# A nanobody against a polar site on a GH25 lysozyme

A protein surface rich in lysines and exposed backbone poses an awkward chemical problem: its polar groups are already well served by water, and a binder must replace the hydrogen bonds it displaces. The site studied here, on a GH25 family lysozyme from the Bacillus cereus group, was such a surface, formed by two helical segments and their neighbouring loops. All structures and binding effects described below were computed, and none was measured.

Target sequence, possibly one domain of the protein: MTVIADLSHHETVDWSVTGKVLDFAILRVQDGSRVVDREYKKNVTGCKAYGVPFGNYAFCRFVSENDAKIEARDFWERGDKDAKIWFADIEQDTNV

Starting nanobody: EVQLVESGGGLVQAGGSLRLSCVASGITVEDNVMAWYRQPPGNERDWVATIFKERISYADSVKGRFTVSRDNAKNTLYLQMNSLEPEDTATYYCWDGDDKIWGQGTLVTVSS

Here is the predicted structure of the unmutated complex.
Amino acid sequence: MTVIADLSHHETVDWSVTGKVLDFAILRVQDGSRVVDREYKKNVTGCKAYGVPFGNYAFCRFVSENDAKIEARDFWERGDKDAKIWFADIEQDTNV
Amino acid sequence: EVQLVESGGGLVQAGGSLRLSCVASGITVEDNVMAWYRQPPGNERDWVATIFKERISYADSVKGRFTVSRDNAKNTLYLQMNSLEPEDTATYYCWDGDDKIWGQGTLVTVSS
């Protein structure tokens, strides 16, 4: 059975327990450009320490091409490069 | 009492190889989450690699050059380091994730 967790600032994780059971973690980096997830770095540290592969996740807020470029740059700059995959969750109202 | 004792550090020229050992007592390396970290001079301790059962993961900076393994009969964790670069210079630490215990470290110096 494959166990995947989607983690953001709303969760506190005991990695010495959780790290032994997770097969993958999806870690929120940001909510748009203005909101950095405050638990992201701790979750990356936990994933690395306990050998849990992880992906980076950004919740998109852009409403123009320029906003989209800024959000993409921020996501890349903030995201840990050891991530296996990068996800962008695009709002249906984001018109570019 | 959990003890981790690293060895195998030393001075090596760029492009060279070293194998580090971490002999454990008070735990079984096969059953625990075990990791290697390194602390470059004047910098924070950086994650290098983790092994737990069949799961092995590496920091991007060492992938393809470093290999972690273990010998369960000797209760020993290894780090094989190939193609060493000066930026690999650091004190290398063995870490037991189950008990959150560190070894004393072994110094690796890579000269150009």

Residues were numbered sequentially along each chain, without an antibody numbering scheme. In the starting model, binder V33 lay against target K20 and Y50, and binder D98 formed a salt bridge with K20. Binder W47, T50 and R55 made hydrogen bonds to the target backbone, while framework residues D60 and K63 lay near target D82 and K84. Each variant was built from, and compared with, the best design so far, termed the incumbent.

## The CDR2 and CDR3 contacts

Of the starting design and the F52Y+W95Y variant, the better predicted binder was the variant, which became the incumbent. Binder Y52 rested on target K20 as phenylalanine had, whereas Y95 gave up the tryptophan's contacts with target A49 and Y50. Binder S57 gained packing and a backbone hydrogen bond at target G51, and binder T50 lost its hold on A49. This comparison could not divide the credit between the substitutions.

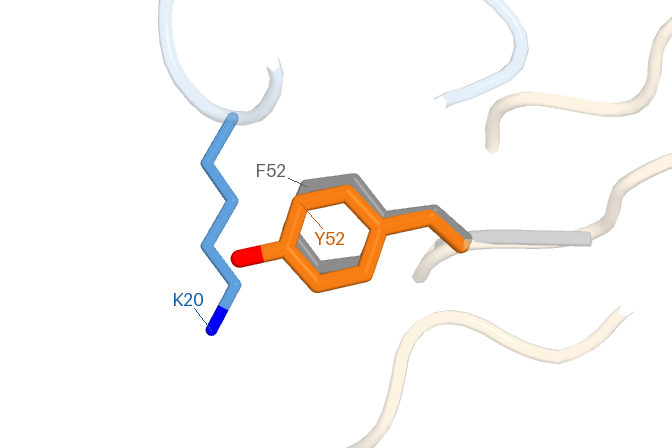
F52Y beside target K20, with the old side chain in gray, the new one in orange and target residues in blue. Here and below, any dashes link polar atoms that lie close in one sampled model; only those that persist from model to model count as bonds in the text.

With G97K, predicted affinity fell far below the incumbent's. The backbone of this CDR3 glycine had hydrogen-bonded to target Y50, and the lysine variant could not be placed reliably on the target. A long, positive side chain may have been unwelcome in a patch that already presented lysines.

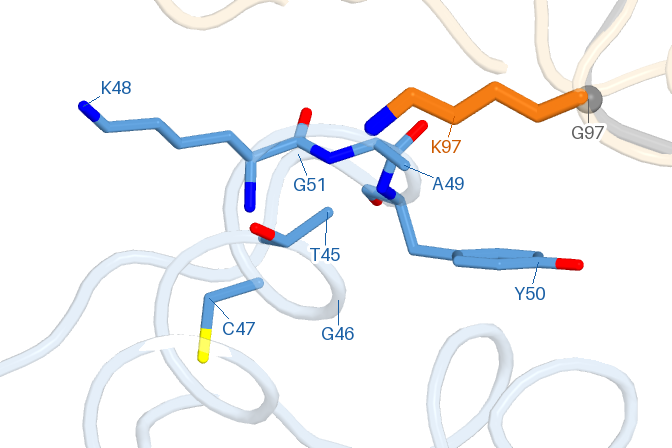
G97K laid onto the earlier pose, near target K48, A49, Y50 and G51.

S57Q in the binder strengthened predicted binding and was carried forward. Serine had touched only target G51. Glutamine still lay against G51 but also reached target P53 and hydrogen-bonded to K84. Its extra length and neutral amide apparently outweighed the loss of the hydrogen bonds that binder S57 and R55 had made to the G51 backbone.

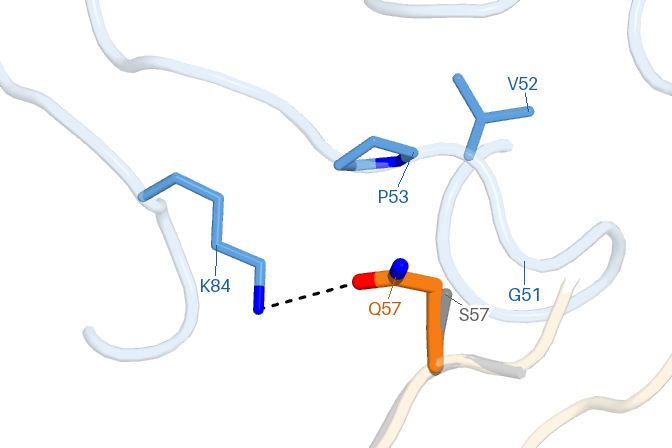
S57Q with target G51, V52, P53 and K84.

Within the binder, G97I sharply decreased predicted affinity. Glycine had only grazed target Y50 in the incumbent, whereas isoleucine packed against A49 and Y50, and binder T50 recovered its contacts with A49. These gains did not explain the result, although a bulky, β-branched residue may have strained the loop.

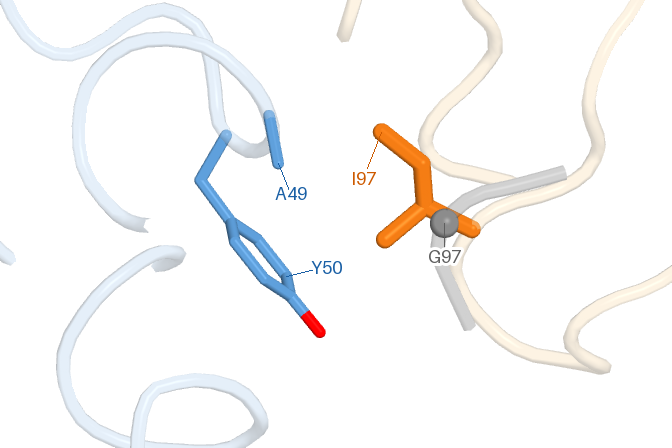
G97I against target A49 and Y50.

Between the incumbent and the Y52F revertant, neither was clearly the better predicted binder, and tyrosine stayed. Both rings lay on target K20, so the hydroxyl seemed dispensable. This pointed to W95Y as the likelier source of the earlier gain, though that substitution was never tested alone.

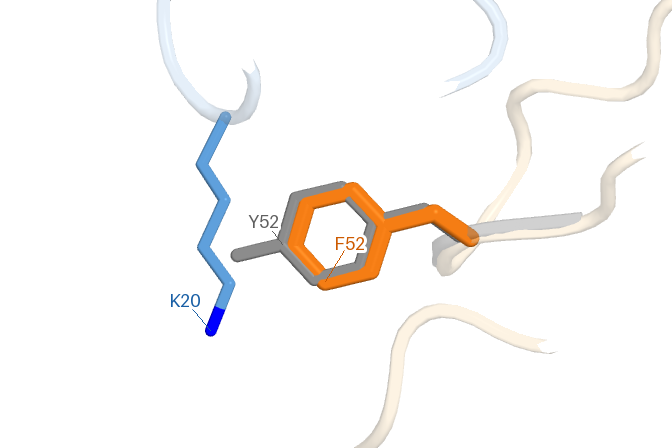
Y52F beside target K20.

With G97N, predicted affinity remained at about the incumbent's level, and glycine was kept. Asparagine made the contacts with target A49 and Y50 that isoleucine had made, without the penalty. The position could therefore hold a side chain, and asparagine's tolerance of unusual backbone angles may have helped it fit.

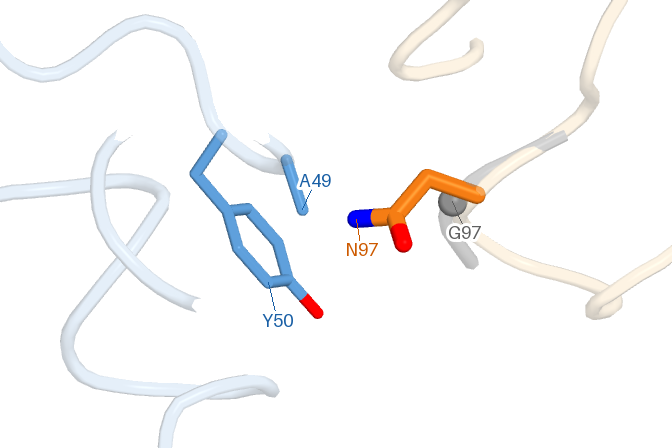
G97N against target A49 and Y50.

## CDR2 and the target loops

Y58L+A59E in the binder greatly weakened predicted binding. Neither residue at position 58 touched the target consistently. At 59, an alanine that brushed target D82 became a glutamate close to that carboxylate. Repulsion was a plausible cause, but removing Y58 might also have disturbed the nanobody itself.

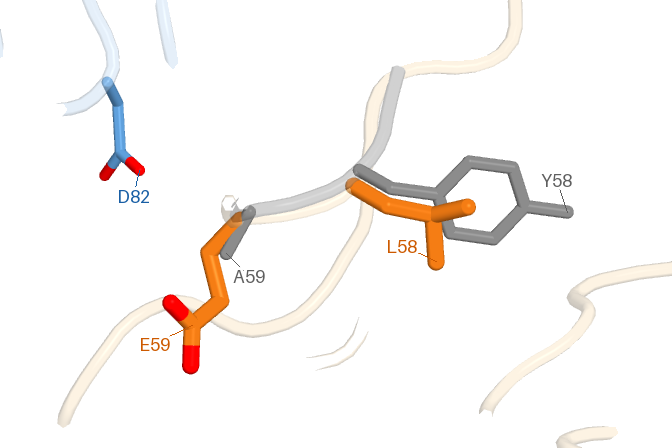
Y58L+A59E near target D82.

The R55Q substitution steeply reduced predicted affinity. Binder R55 had packed on target G51 and hydrogen-bonded to the backbone of G19, L22 and Y50, and without it no dependable complex emerged. A guanidinium group can donate to several carbonyls at once, which the shorter, neutral glutamine presumably could not match.

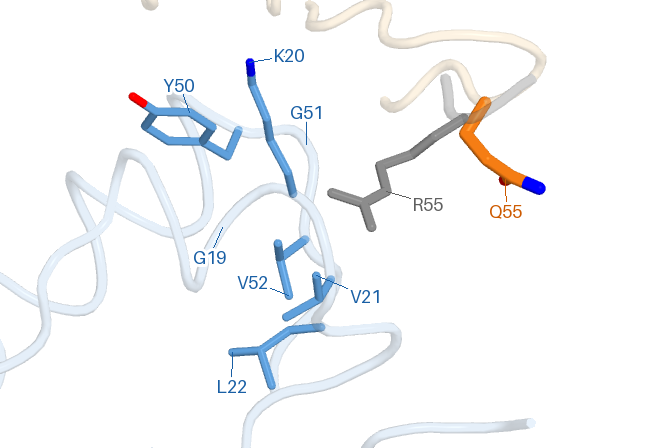
R55Q laid onto the earlier pose, among target G19, L22, Y50 and G51.

Of the incumbent and the A59P variant, the incumbent was predicted to bind better. Proline, like alanine, made only glancing contact with target D82, so the contacts offered no explanation. The loss of a backbone NH or of flexibility may have unsettled this stretch of the binder.

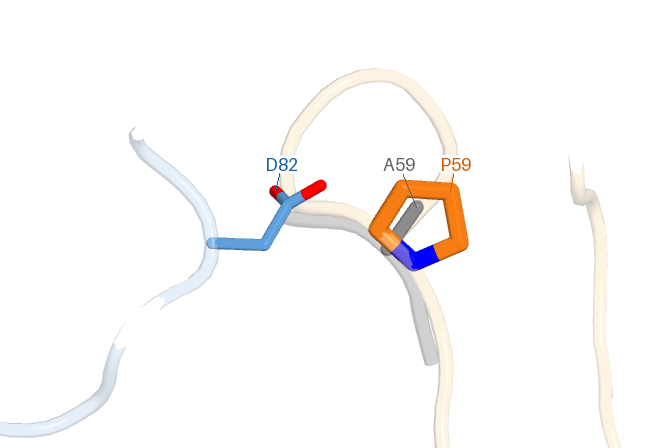
A59P near target D82.

Predicted affinity was much diminished with T50S+R55L, and the binding mode became uncertain. Binder T50 had hydrogen-bonded to the backbone of target K48 and packed on Y50 and G51. Serine kept its hydroxyl but lacked its methyl group, while leucine could make none of arginine's side-chain hydrogen bonds. Given R55Q, the loss of arginine could have sufficed, leaving serine's effect unknown.

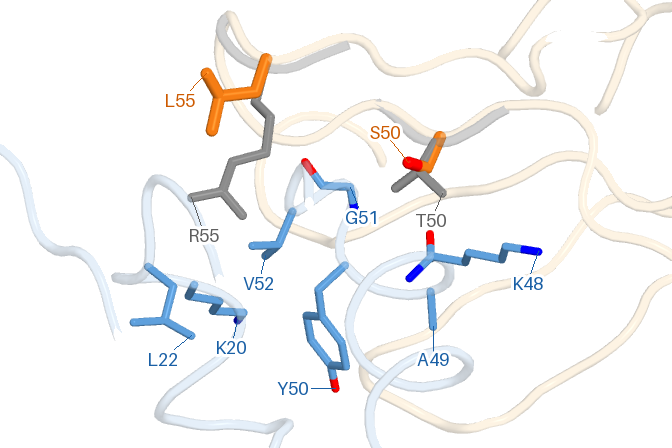
T50S+R55L laid onto the earlier pose, with target L22, K48, Y50 and G51.

T50V+G97K likewise weakened predicted binding severely, leaving no convincing placement. Valine preserved threonine's shape but removed the hydroxyl available to the backbone of target K48. Because G97K alone had already been very damaging beside target Y50, the pair revealed little about valine.

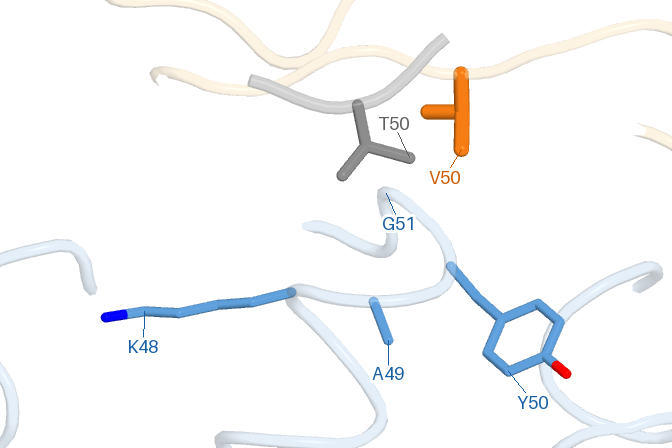
T50V with target K48, A49, Y50 and G51.

Within the binder, V29I+Q57N lowered predicted affinity. Position 29 in CDR1 had no lasting target contact before or after. N57 retained the contact with target G51 and the hydrogen bond to K84 but no longer reached P53. The shorter side chain was the more evident cause, although an indirect effect of V29I could not be excluded.

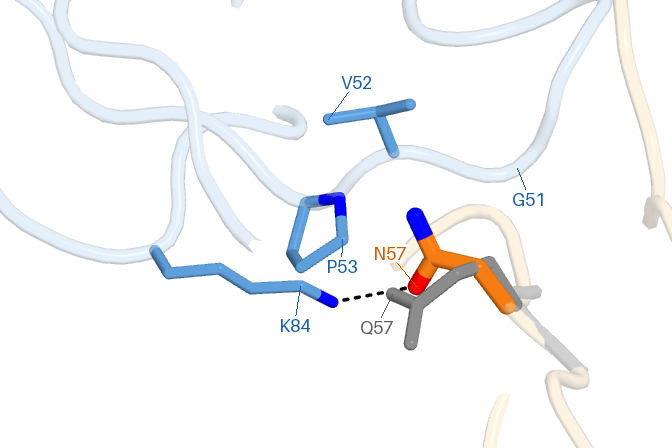
Q57N with target G51, V52, P53 and K84.

Between the incumbent and Q57W, the incumbent was by far the better predicted binder. The variant adopted a different pose, in which W57 lay against target I4, I26 and F87 instead of G51, P53 and K84. The indole probably suited the original polar position poorly, and its new hydrophobic contacts did not compensate.

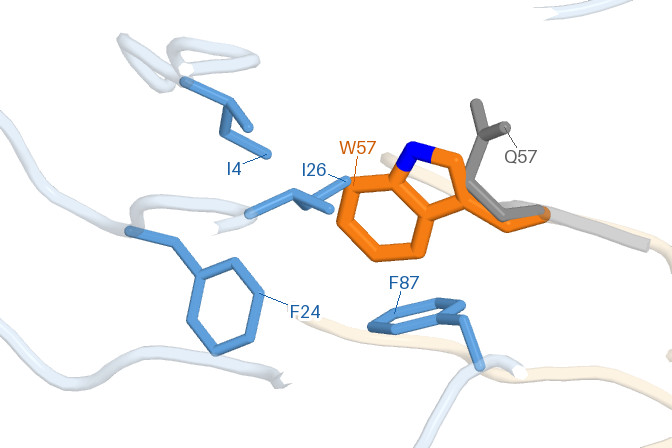
Q57W with the old binder laid onto the new pose, near target I4, F24, I26 and F87.

## The surface around target K20 and Y50

With V33D, predicted affinity dropped far below the incumbent's, and the complex was no longer well defined. Binder V33 had packed against target K20 and Y50. Although a lysine might seem to invite an acid, this position apparently required nonpolar contact, and a partly buried carboxylate would be costly to strip of water.

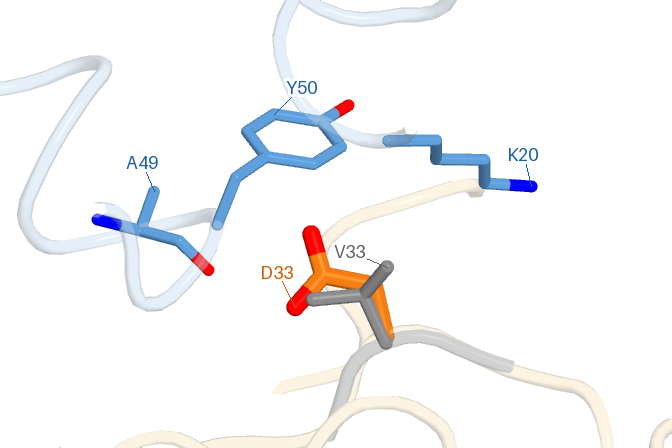
V33D laid onto the earlier pose, near target K20, A49 and Y50.

G97P in the binder strengthened predicted binding, giving a new incumbent. Proline replaced glycine's marginal contact with packing on target A49 and Y50. Binder T50 regained its packing and backbone hydrogen bond at A49, and binder R55 its bond to the backbone of target G51. Since isoleucine had made most of the same contacts, the advantage may have come from a compact ring that held CDR3 in a suitable shape.

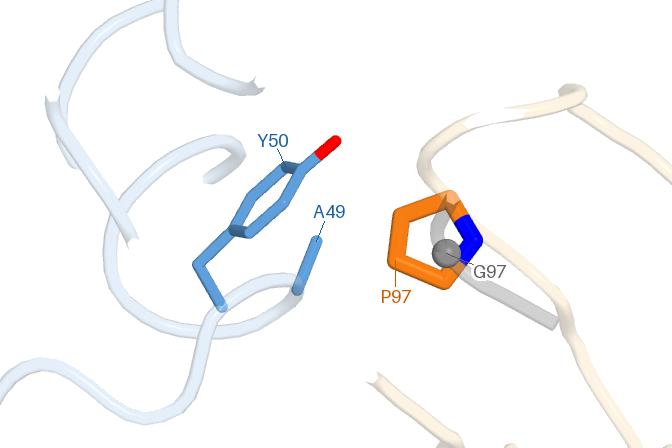
G97P against target A49 and Y50.

The D98H substitution cut predicted affinity heavily and left the pose unresolved. Binder D98 had formed the salt bridge with target K20, packed on Y50 and hydrogen-bonded to it through both side chain and backbone. Histidine, larger and lacking negative charge, was unlikely to reproduce that arrangement.

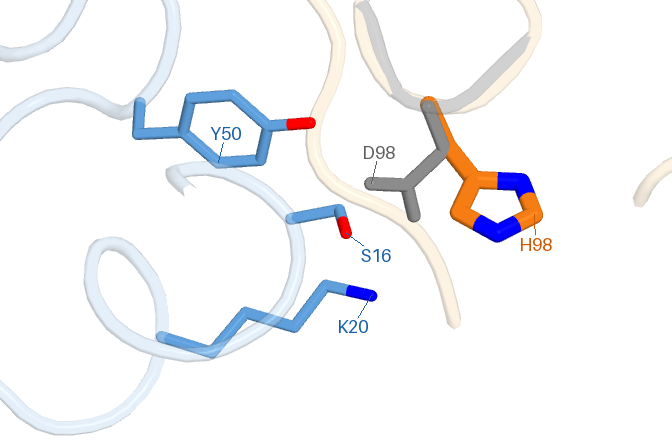
D98H laid onto the earlier pose, near target S16, K20 and Y50.

Of the incumbent and Y52D+A59N, the incumbent was predicted to bind much better. Binder D52 scarcely reached target K20, where the ring had packed, and N59 remained marginal to target D82. Binder R55 gained contact with target V52 and binder P97 a backbone hydrogen bond to target Y50, but binder T50 and Q57 lost their bonds to target A49 and K84. Losing the ring was a likely cause, though not an isolated one.

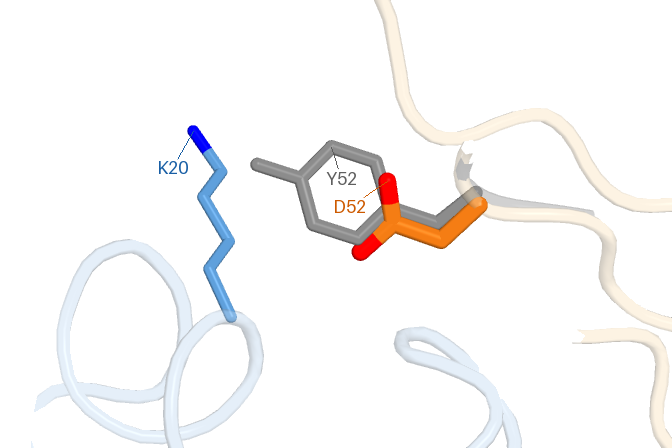
Y52D beside target K20.

Predicted affinity was also greatly diminished with P97R+D98Y, for which no trustworthy pose was found. The pair removed both the proline on target A49 and Y50 and the salt bridge to K20, while adding bulk and positive charge. Given G97K and D98H, either substitution could have been responsible.

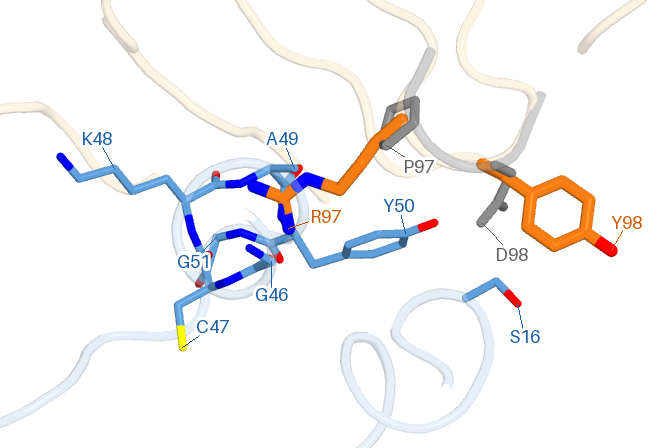
P97R+D98Y laid onto the earlier pose, near target S16, K48, A49 and Y50.

Y52W in the binder left predicted binding essentially unchanged, so tyrosine was retained. Tryptophan still packed on target K20 and added a hydrogen bond to its backbone, and binder R55 gained contact with target V52. These additions brought no clear benefit, suggesting that any of the three aromatic rings covered the lysine adequately.

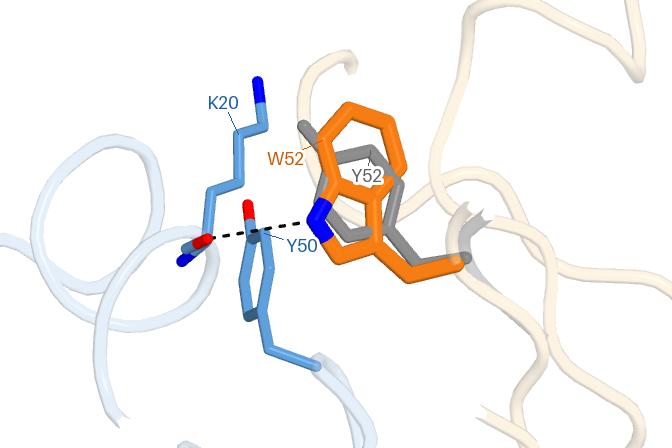
Y52W with target K20 and Y50.

## What the site asked of a binder

The best design carried F52Y+S57Q+W95Y+G97P. It was predicted to bind far better than the starting nanobody, although its modelled interface was only moderately certain.

Final sequence: EVQLVESGGGLVQAGGSLRLSCVASGITVEDNVMAWYRQPPGNERDWVATIYKERIQYADSVKGRFTVSRDNAKNTLYLQMNSLEPEDTATYYCYDPDDKIWGQGTLVTVSS

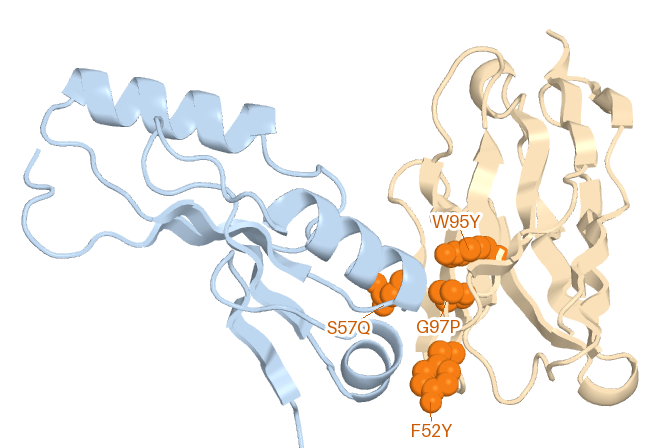
The final complex, with the target in pale blue, the binder in pale orange and side chains that differ from the start as orange spheres.

Around target K20, A49 and Y50, the predictions favored a small nonpolar valine at binder position 33, an aromatic ring at 52, proline at 97 and aspartate at 98. They favored arginine at 55, bridging several target backbone groups, and glutamine at 57, long enough to reach both target P53 and K84. Binder W47 and T50 held the backbone around target K48, but W47 was never varied and T50 never alone. Binder Y95 was retained without a steady target contact.

The predictions disfavored replacing binder R55 or D98, and placing lysine or isoleucine at 97, tryptophan at 57, proline at 59 or aspartate at 33. With less certainty, because they came from paired substitutions, they also disfavored acids at 52 and 59. Overall, they favored side chains matched in reach and shape to the site, since additional contacts alone did not reliably improve computed binding.